# Side chains at the interface of a minibinder and a polyketide cyclase family protein

The surface this binder covers is part helix and part loop. The helix offers small residues interspersed with larger hydrophobic ones, while the neighbouring loops present aliphatic side chains and backbone groups available for hydrogen bonding. The target is a protein of the polyketide cyclase / dehydrase and lipid transport family, and the binder is a helical miniprotein of 87 residues.

Target sequence: MHQPEDELLAEALGRINYGGKIASRFLKNDISEFDSELQLGFGPALERVRTVLVELAPGARPELEAAGTDRVTLRVLTGGGALNLNPVVVTVEVTRSGEQTTAVHVRAIAKEGLIKQRAGQKTAERVAALLNGAGPSR

Starting binder sequence: GKFTMKEVAKEISKVMKEAFKEFIKNNPKFQTPEMQKILAGVYQLWEYEFNAIVLEKFGGKKVTPKELKKLLKILRKLFKEREKDLL

Predicted structure:
């Protein structure tokens, strides 16, 4: 089991200030996860998830972390909190669950700082909203 | 008069540096050079976060002396709570 999310968060915090990469190890995590099932086959569901991640983090490209015939994991780094400066890593695991159904697991993780801005929680909630109905029907 | 965002950030930095030194003084297990570098990083991240919150709240406008005093009081309360997490 790998935890590349911690490494991505550490690198993001290191770009913000001196020592931030190492300092991140002493900060608490704000982790939020949820499961959802899309009434879409695996291919269309994967494309919807990719679209959601692009909308969540414009200018960032979802990074493929793992791929198989029935399972894909995508990851993106985005901003949260004040001025969007609290880094959030979003990891989405897309798994075929039936011919026309696909399971989606979302994990959003951020470091808690001086104030509980709940960037991870708020980012997960935004992903849920984008997946569940705000998409093409706008 | 009023304080610019640069002047506010300077006062925030002063408070954070004093807090860092006091914490190290009171907690000998953090007095090694390696631990001091790590904790300096933590305090700098807290300072950066607070500066961002202040900038967002005031939109870059100048801050009155009363507002600055209140901000620094809030800052002191916040890092004292977060210092407990380090122990």
């Amino acid at each position: 089991m790998h935890q590349p999310e911690d490494e991505l968060l550490a690198e993001a915090l290191g770009r913000i200030n001196y020592g931030g990469k190492i300092a991140s190890r002493f900060l608490k995590n704000d982790i939020s996860e949820f499961d959802s099932e899309l009434q879409l086959g695996f291919g269309p569901a994967l494309e919807r998830v990719r679209t959601v991640l692009v909308e969540l983090a414009p200018g960032a490209r979802p990074e493929l972390e793992a791929a198989g015939t029935d399972r894909v994991t995508l990851r993106v780094l985005t901003g949260g909190g004040a001025l969007n400066l609290n880094p959030v890593v979003v990891t989405v695991e897309v798994t075929r669950s039936g011919e026309q159904t696909t399971a989606v697991h979302v994990r959003a993780i951020a470091k808690e700082g001086l104030i509980k801005q709940r960037a991870g929680q708020k980012t997960a909630e935004r992903v849920a909203a984008l997946l569940n109905g705000a998409g093409p029907s706008r | 008069g009023k304080f610019t965002m640069k002047e506010v950030a300077k006062e925030i930095s002063k408070v954070m540096k004093e807090a860092f030194k006091e914490f190290i003084k009171n907690n000998p297990k953090f007095q090694t050079p390696e631990m001091q570098k790590i904790l300096a990083g933590v305090y700098q991240l807290w300072e950066y976060e607070f500066n961002a919150i202040v900038l967002e709240k005031f939109g870059g406008k100048k801050v009155t002396p009363k507002e600055l005093k209140k901000l620094l009081k809030i800052l002191r309360k916040l890092f004292k709570e977060r210092e407990k997490d380090l122990l």

The binder's second helix supplies most of the starting interface. Its Met35, Ile38, Val42, Leu45 and Tyr48 lie along the target's helical region, and its Trp46, Glu49, Phe50, Ala52, Ile53 and Glu56 meet the loops. The third helix adds Leu78, Arg82 and Asp85.

All the structures and binding effects here come from computation, not from measurement. Each variant is made from the current lead, initially the starting design, and compared with it. Mutations are always in the binder.

## Glutamine in place of Leu45

With glutamine in place of Leu45, the binder likely ranks below the starting design. The leucine rests against target Asn17, but the variant cannot be placed reliably on the target, so there are no new contacts to compare. A polar amide may be a poor substitute for a hydrophobic side chain here, and the leucine stays.

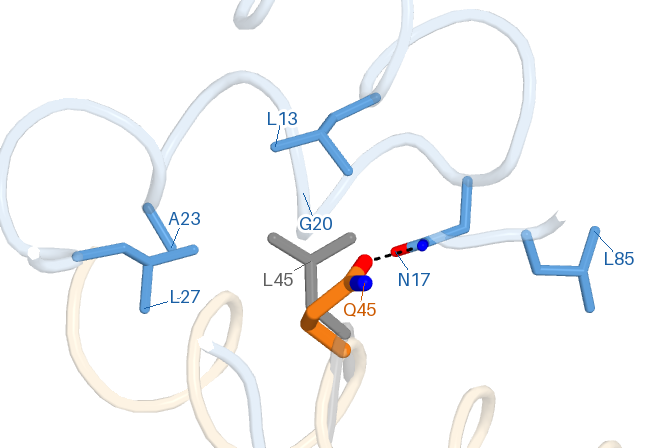
Glutamine in place of Leu45, with the old side chain in gray, the new one in orange, and target residues including Leu13, Asn17 and Gly20 in blue. These views use one predicted model apiece and draw its polar contacts as dashes; the text counts only contacts that most of the models share.

## Serine in place of Gln44, alanine in place of Leu78

The prediction for this pair is improved binding. Gln44 only grazes target Asn17 and Tyr18, and the serine is just as peripheral. Leu78 lies against target Leu114 and Ile115, of which alanine keeps Leu114, while binder Ile53 gains contact with target Ala82 and Gln117. Less bulk may let the loops settle closer, though neither mutation can be credited alone. Both go forward in the new lead.

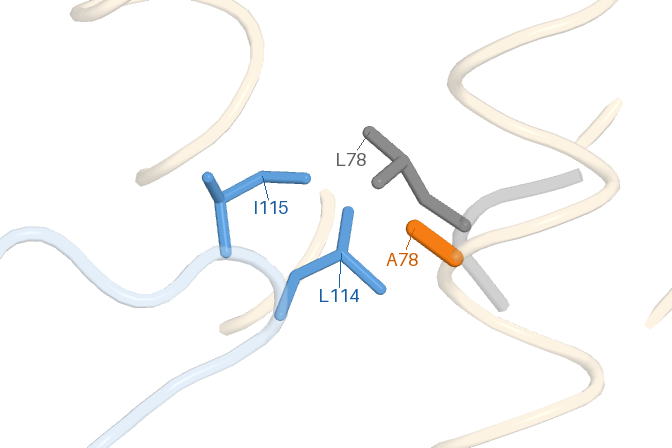
Alanine in place of Leu78, beside target Leu114 and Ile115.

## Serine in place of Leu45, methionine in place of Trp46

Think of these mutations as a predicted downgrade to binding. In the current lead, Leu45 covers target Asn17 and Gly20, and serine trades that packing for a hydrogen bond to Asn17. Methionine still meets target Leu114, as the tryptophan does, but binder Glu49 loses its bond to the backbone of target Ile115. Reduced hydrophobic surface at either position could be responsible, and neither mutation is kept.

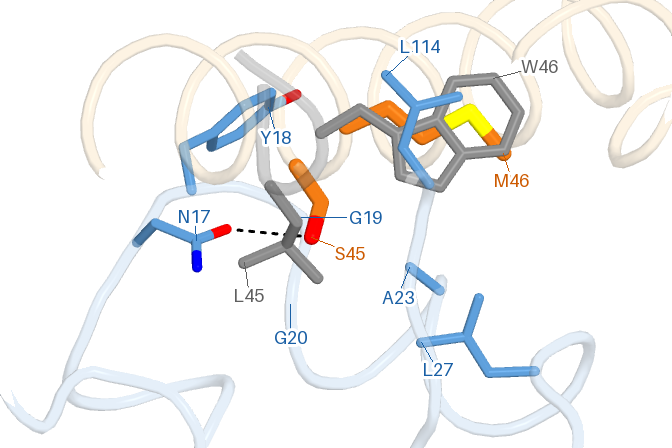
Serine in place of Leu45 and methionine in place of Trp46, with target residues including Asn17, Gly20 and Leu114.

## Glycine in place of Ala78

With glycine in place of Ala78, the binder likely ranks alongside the current lead. Removing the methyl group leaves only a glancing contact with target Leu114 and Ile115. Binder Glu49 loses its bond to target Ile115, while binder Phe50 and Arg82 gain packing on the same loop. These shifts may offset one another, and alanine stays.

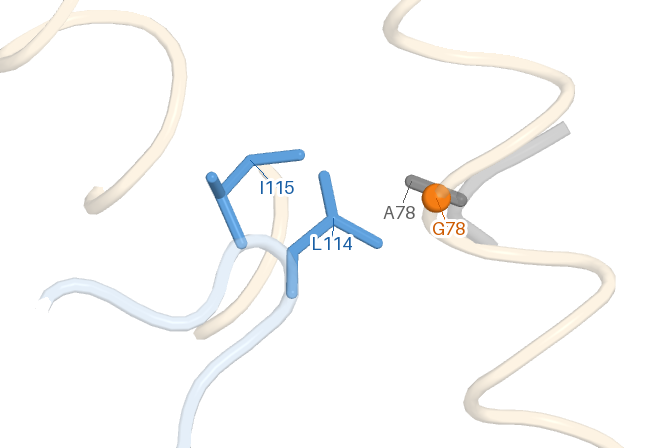
Glycine in place of Ala78, near target Leu114 and Ile115.

## Alanine in place of Gly41

Modelled binding is essentially unaltered by this mutation. The glycine skims target Asn17, Gly19 and Ala23, and alanine makes firmer contact with Gly19. There seems to be room for a methyl group but little reward for it, so the lead is unchanged.

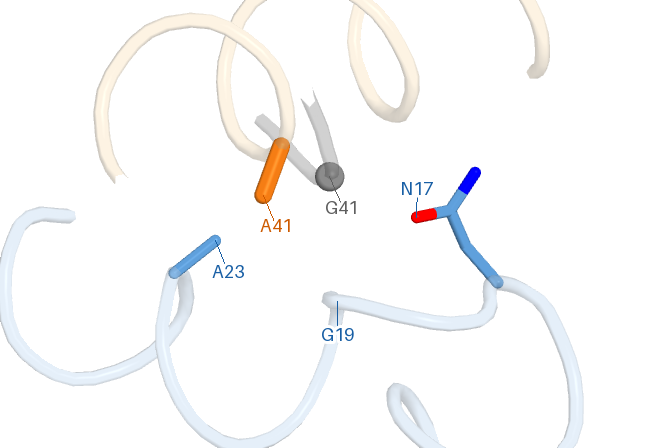
Alanine in place of Gly41, facing target Asn17, Gly19 and Ala23.

## Threonine in place of Lys37

Think of this as a neutral mutation for predicted binding. Neither lysine nor threonine makes a lasting contact with the target, which probably explains why losing the charge matters so little. The lead keeps its lysine.

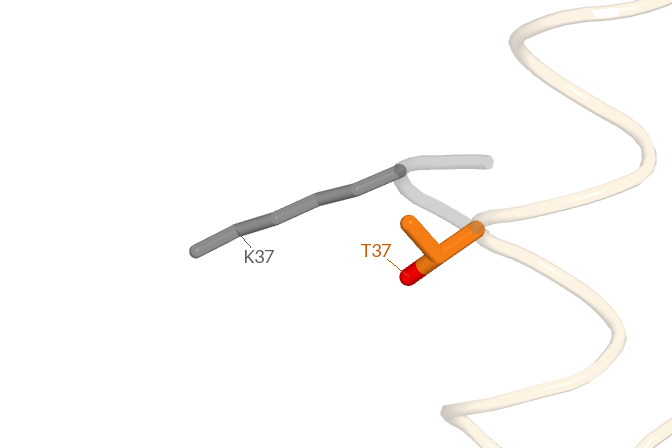
Threonine in place of Lys37, with no target residue near enough to draw.

## Histidine in place of Ser44, threonine in place of Glu49

With these two mutations, the binder is expected to rank level with the current lead. Histidine, like serine, only brushes target Asn17. Glu49 hydrogen-bonds to the backbone of target Leu114 and Ile115, and threonine keeps the Leu114 bond along with packing against target Gly113. The salt bridge from binder Asp85 to target Lys28 is lost. A negative charge at binder position 49 appears dispensable, but the pair is not adopted.

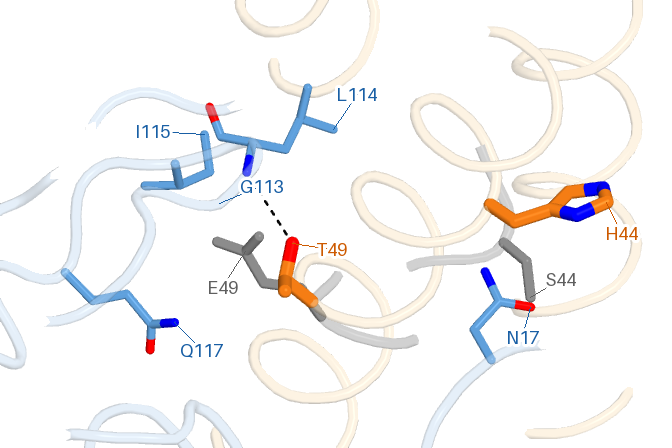
Threonine in place of Glu49 and histidine in place of Ser44, with target Asn17, Gly113, Leu114, Ile115 and Gln117.

## Glycine in place of Leu45

The computed result for glycine here is impaired binding. The leucine's packing against target Asn17 and Gly20 dwindles to a faint touch on Asn17. As with glutamine, the likely cost is the loss of a nonpolar side chain fitted against the target, and glycine may also loosen the binder's helix. Leucine is retained.

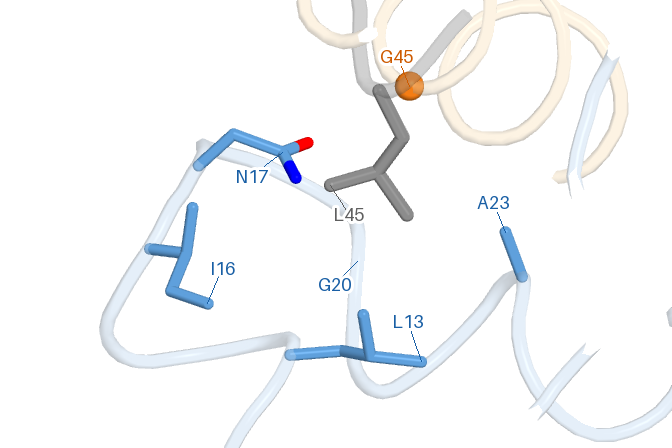
Glycine in place of Leu45, opposite target Leu13, Ile16, Asn17, Gly20 and Ala23.

## Arginine in place of Phe20

Read this mutation as neutral for modelled binding. Binder position 20 is on the first helix, where neither side chain engages the target steadily, so even a drastic change of chemistry seems to go unfelt at the interface. It is not carried forward.

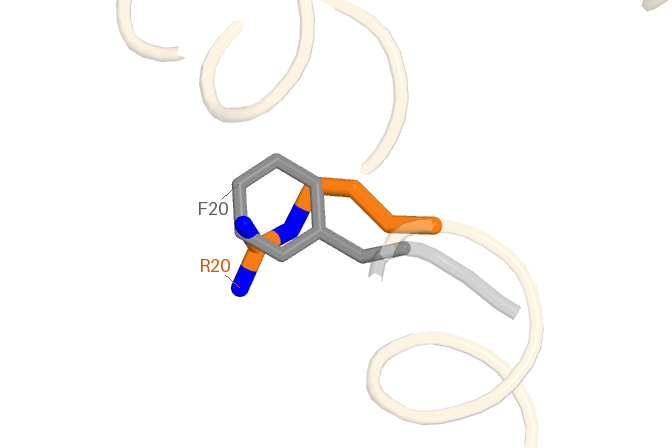
Arginine in place of Phe20, with no target residue close enough to appear.

## Tyrosine in place of Val42, leucine in place of Tyr48

With this pair, the binder likely ranks far below the current lead. Valine sits on target Ala23, and tyrosine extends to target Phe26 and Leu27 as well. Leucine, however, hardly reaches target Ile16 and Leu85, which Tyr48 covers, and binder Enough packing is not regained elsewhere to preserve the contact of binder Glu56 against target Leu83. A bulky ring at position 42 may prop the helix away from the target, although the two effects are not separated. Both mutations are dropped.

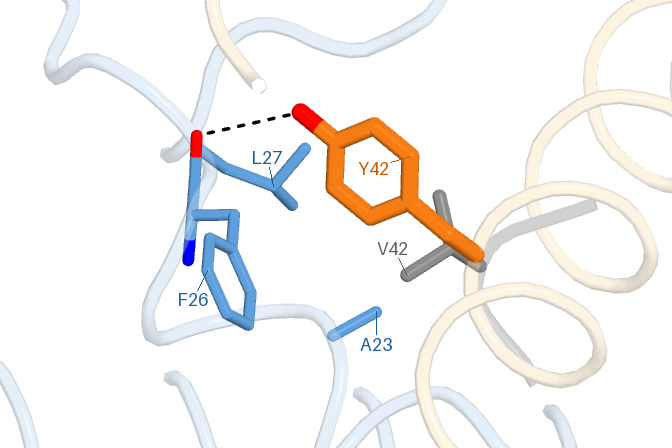
Tyrosine in place of Val42, against target Ala23, Phe26 and Leu27.

## Serine in place of Tyr48

The prediction for serine here is essentially unaltered binding. The ring's contacts with target Ile16 and Leu85 give way to a hydrogen bond to target Asn17, and binder Ala52 picks up target Ala82 and Leu85. The ring thus seems replaceable, which casts suspicion, without proof, on Tyr42 in the preceding variant. The lead stands.

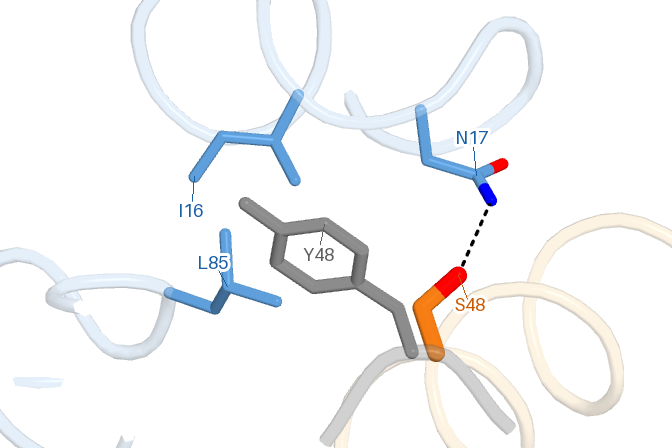
Serine in place of Tyr48, with target Ile16, Asn17 and Leu85.

## Isoleucine in place of Val42, valine in place of Ile53

Think of this exchange as neutral in the prediction. Isoleucine at 42 adds target Phe26 to the existing Ala23 contact, while valine at 53 keeps target Ala82 but no longer reaches Ile115 or Gln117. The changes may cancel, or both may simply be small. Neither is kept.

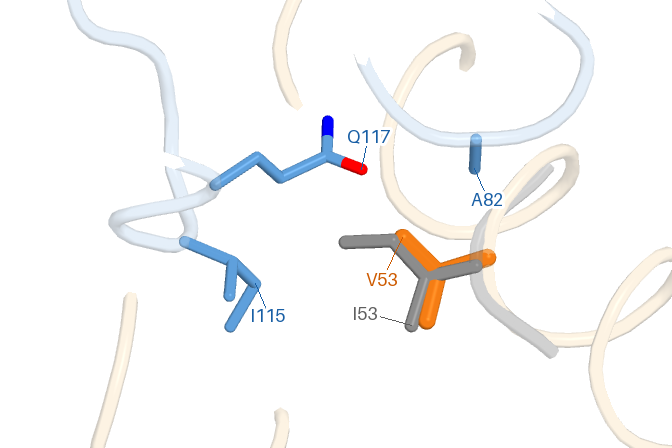
Valine in place of Ile53, near target Ala82, Ile115 and Gln117.

## Asparagine in place of Glu49

With asparagine in place of Glu49, the binder likely ranks above the current lead. Asparagine gives up packing against target Leu114, but preserves the backbone hydrogen bonds to Leu114 and Ile115 and adds a bond to target Gln117. Binder Trp46 now reaches target Leu27, and binder Phe50 reaches target Ile115.

A short amide can both donate and accept hydrogen bonds, and it costs less to bury than a carboxylate. Threonine is also uncharged but bonds less fully to this loop, so geometry probably matters too. Asn49 goes forward in the new lead.

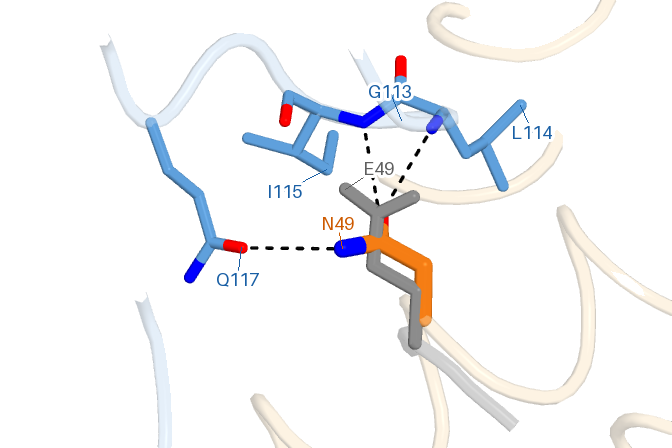
Asparagine in place of Glu49, beside target Gly113, Leu114, Ile115 and Gln117.

## Isoleucine in place of Val42

Computed binding is about the same with this mutation on its own. Isoleucine again touches target Phe26 as well as Ala23, but binder Met35 loses target Phe26 and binder Trp46 loses target Leu27. The extra carbon seems merely to redistribute the packing, and valine stays.

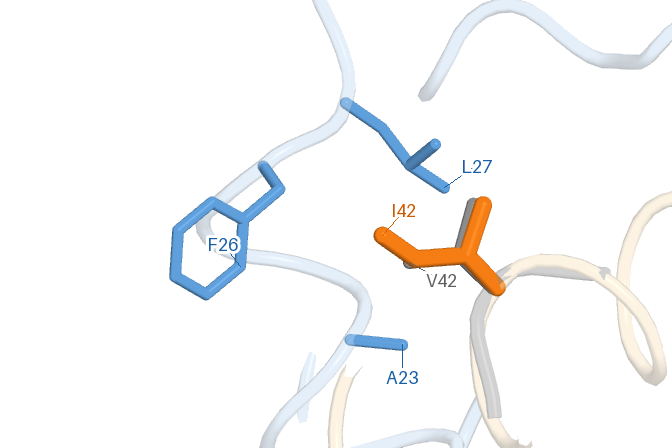
Isoleucine in place of Val42, with target Ala23, Phe26 and Leu27.

## Lysine in place of Ile53, proline in place of Arg82

Think of this pair as a large downgrade to predicted binding. In the lead, Ile53 nestles among target Ala82, Ile115 and Gln117, and Arg82 leans on target Leu114. The variant has no dependable bound arrangement, so any explanation rests on chemistry: lysine would bring charge into a largely nonpolar site, and proline would disturb the third helix. Either could suffice, and both are discarded.

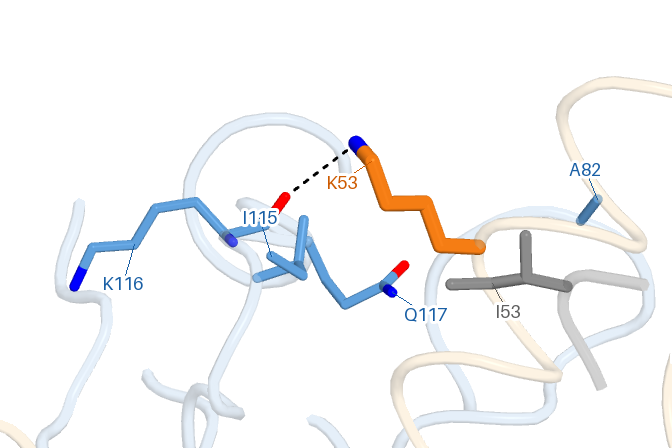
Lysine in place of Ile53, with target Ala82, Ile115, Lys116 and Gln117.

## Lysine in place of Arg82

With lysine in place of Arg82, the binder is predicted to rank alongside the current lead. Lysine keeps the contact with target Leu114 and exchanges arginine's proximity to the like-charged target Lys116 for a salt bridge with target Glu112. Binder Trp46 and Ile53 lose some packing, however, and salt bridges open to water often contribute little. Arginine remains.

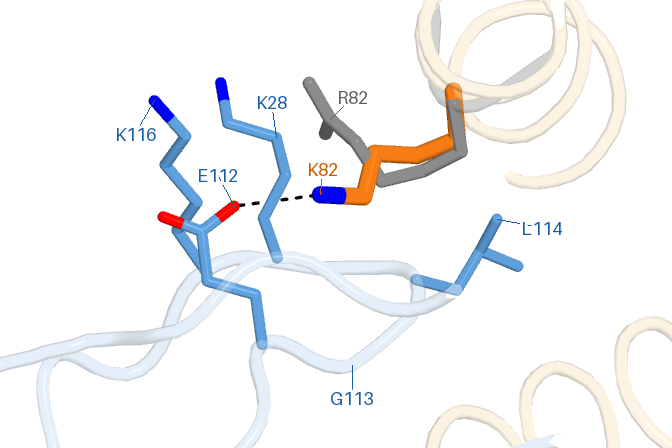
Lysine in place of Arg82, among target residues including Glu112, Leu114 and Lys116.

## Glutamine in place of Leu75

The modelled outcome for this mutation is improved binding. Both side chains only graze target Leu114 from the third helix, so their own contacts do not explain it. Elsewhere, binder Trp46 gains target Gly113 and binder Phe79 gains target Leu114, which suggests an indirect adjustment around that loop. Gln75 becomes part of the current lead.

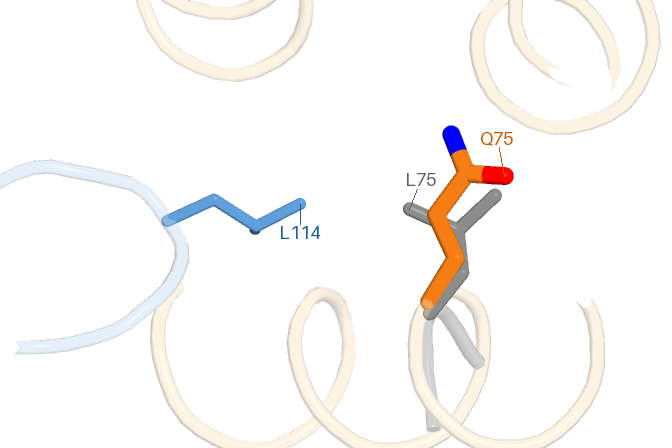
Glutamine in place of Leu75, near target Leu114.

## Glycine in place of Ser44

Take this as a neutral mutation for expected binding. Serine and glycine both make only marginal contact with target Asn17, much as glutamine and histidine do, so this side chain probably contributes little directly. Serine stays.

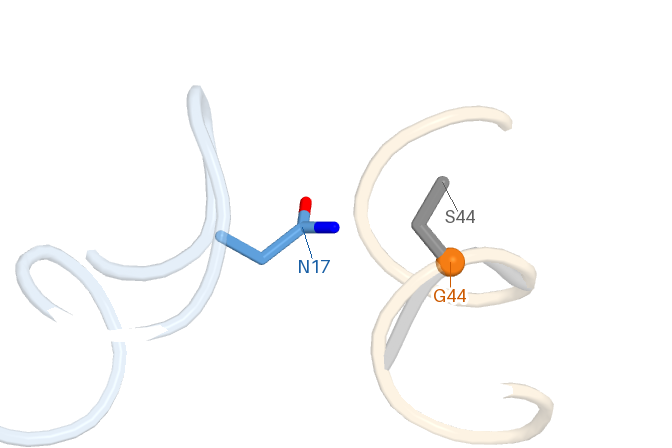
Glycine in place of Ser44, near target Asn17.

## Glutamine in place of Asn49, alanine in place of Glu56

With these mutations, the binder likely ranks below the current lead. Glutamine, one methylene longer than asparagine, bonds to the backbone of target Leu85 and abandons target Gly113, Leu114, Ile115 and Gln117. Alanine loses the bond from Glu56 to the backbone of target Leu83 and most of the packing against target Ala82 and Leu83. Either loss could account for the result, and neither mutation is kept.

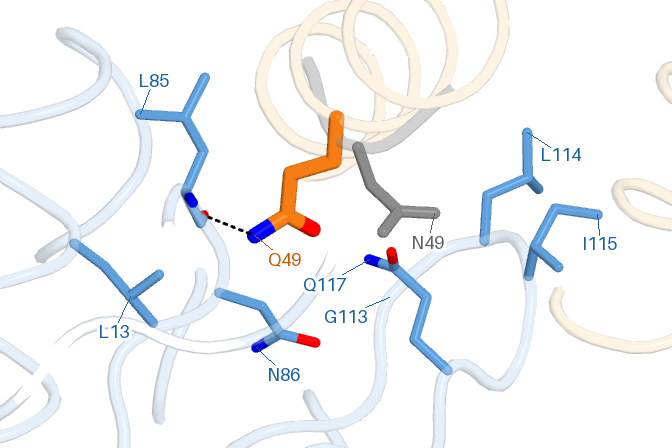
Glutamine in place of Asn49, with target residues including Leu85, Leu114, Ile115 and Gln117.

## The final design

The best design of the series carries serine in place of Gln44, asparagine in place of Glu49, glutamine in place of Leu75 and alanine in place of Leu78. It ranks far above the start in predicted binding, and its interface is modelled with confidence.

Final binder sequence: GKFTMKEVAKEISKVMKEAFKEFIKNNPKFQTPEMQKILAGVYSLWEYNFNAIVLEKFGGKKVTPKELKKLLKIQRKAFKEREKDLL

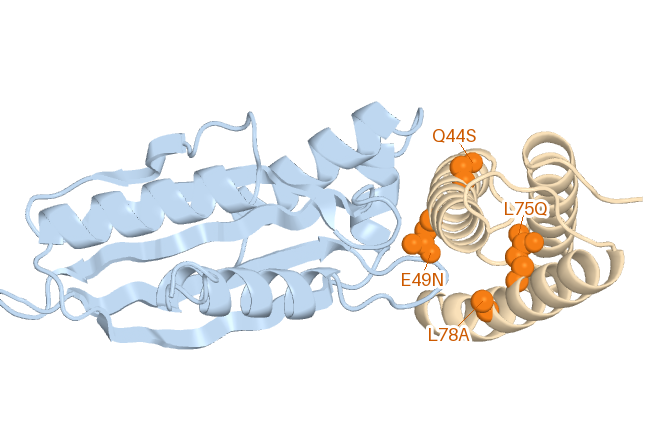
The whole final complex, with the target in pale blue, the binder in pale orange and the side chains that differ from the start as orange spheres.

## What this target wants from a binder

Along the target's helix, the predictions favor hydrophobic side chains of moderate size. The clearest case is binder Leu45, which covers target Leu13, Asn17 and Gly20; every variant that replaces it fares worse. Binder position 42 accepts valine or isoleucine over target Ala23, while position 48 tolerates serine as well as tyrosine.

At the loops, they favor a short, neutral amide at binder position 49, bonded to target Gln117 and the backbone of target Leu114 and Ile115. Binder Trp46, Phe50, Ala78, Phe79 and Arg82 surround target Leu114, with glutamine preferred to leucine at nearby binder position 75. An aliphatic residue at binder position 53 and glutamate at 56 hold the loop containing target Ala82 and Leu83.

The predictions argue against polar or very small residues at binder position 45. On the weaker evidence of paired mutations, they also discourage a large ring at 42, a longer amide at 49, a charge at 53, truncation at 56 and proline at 82. An added contact is not enough in itself: the favored designs keep both the hydrophobic fit against the helix and the hydrogen bonds to the loop backbones.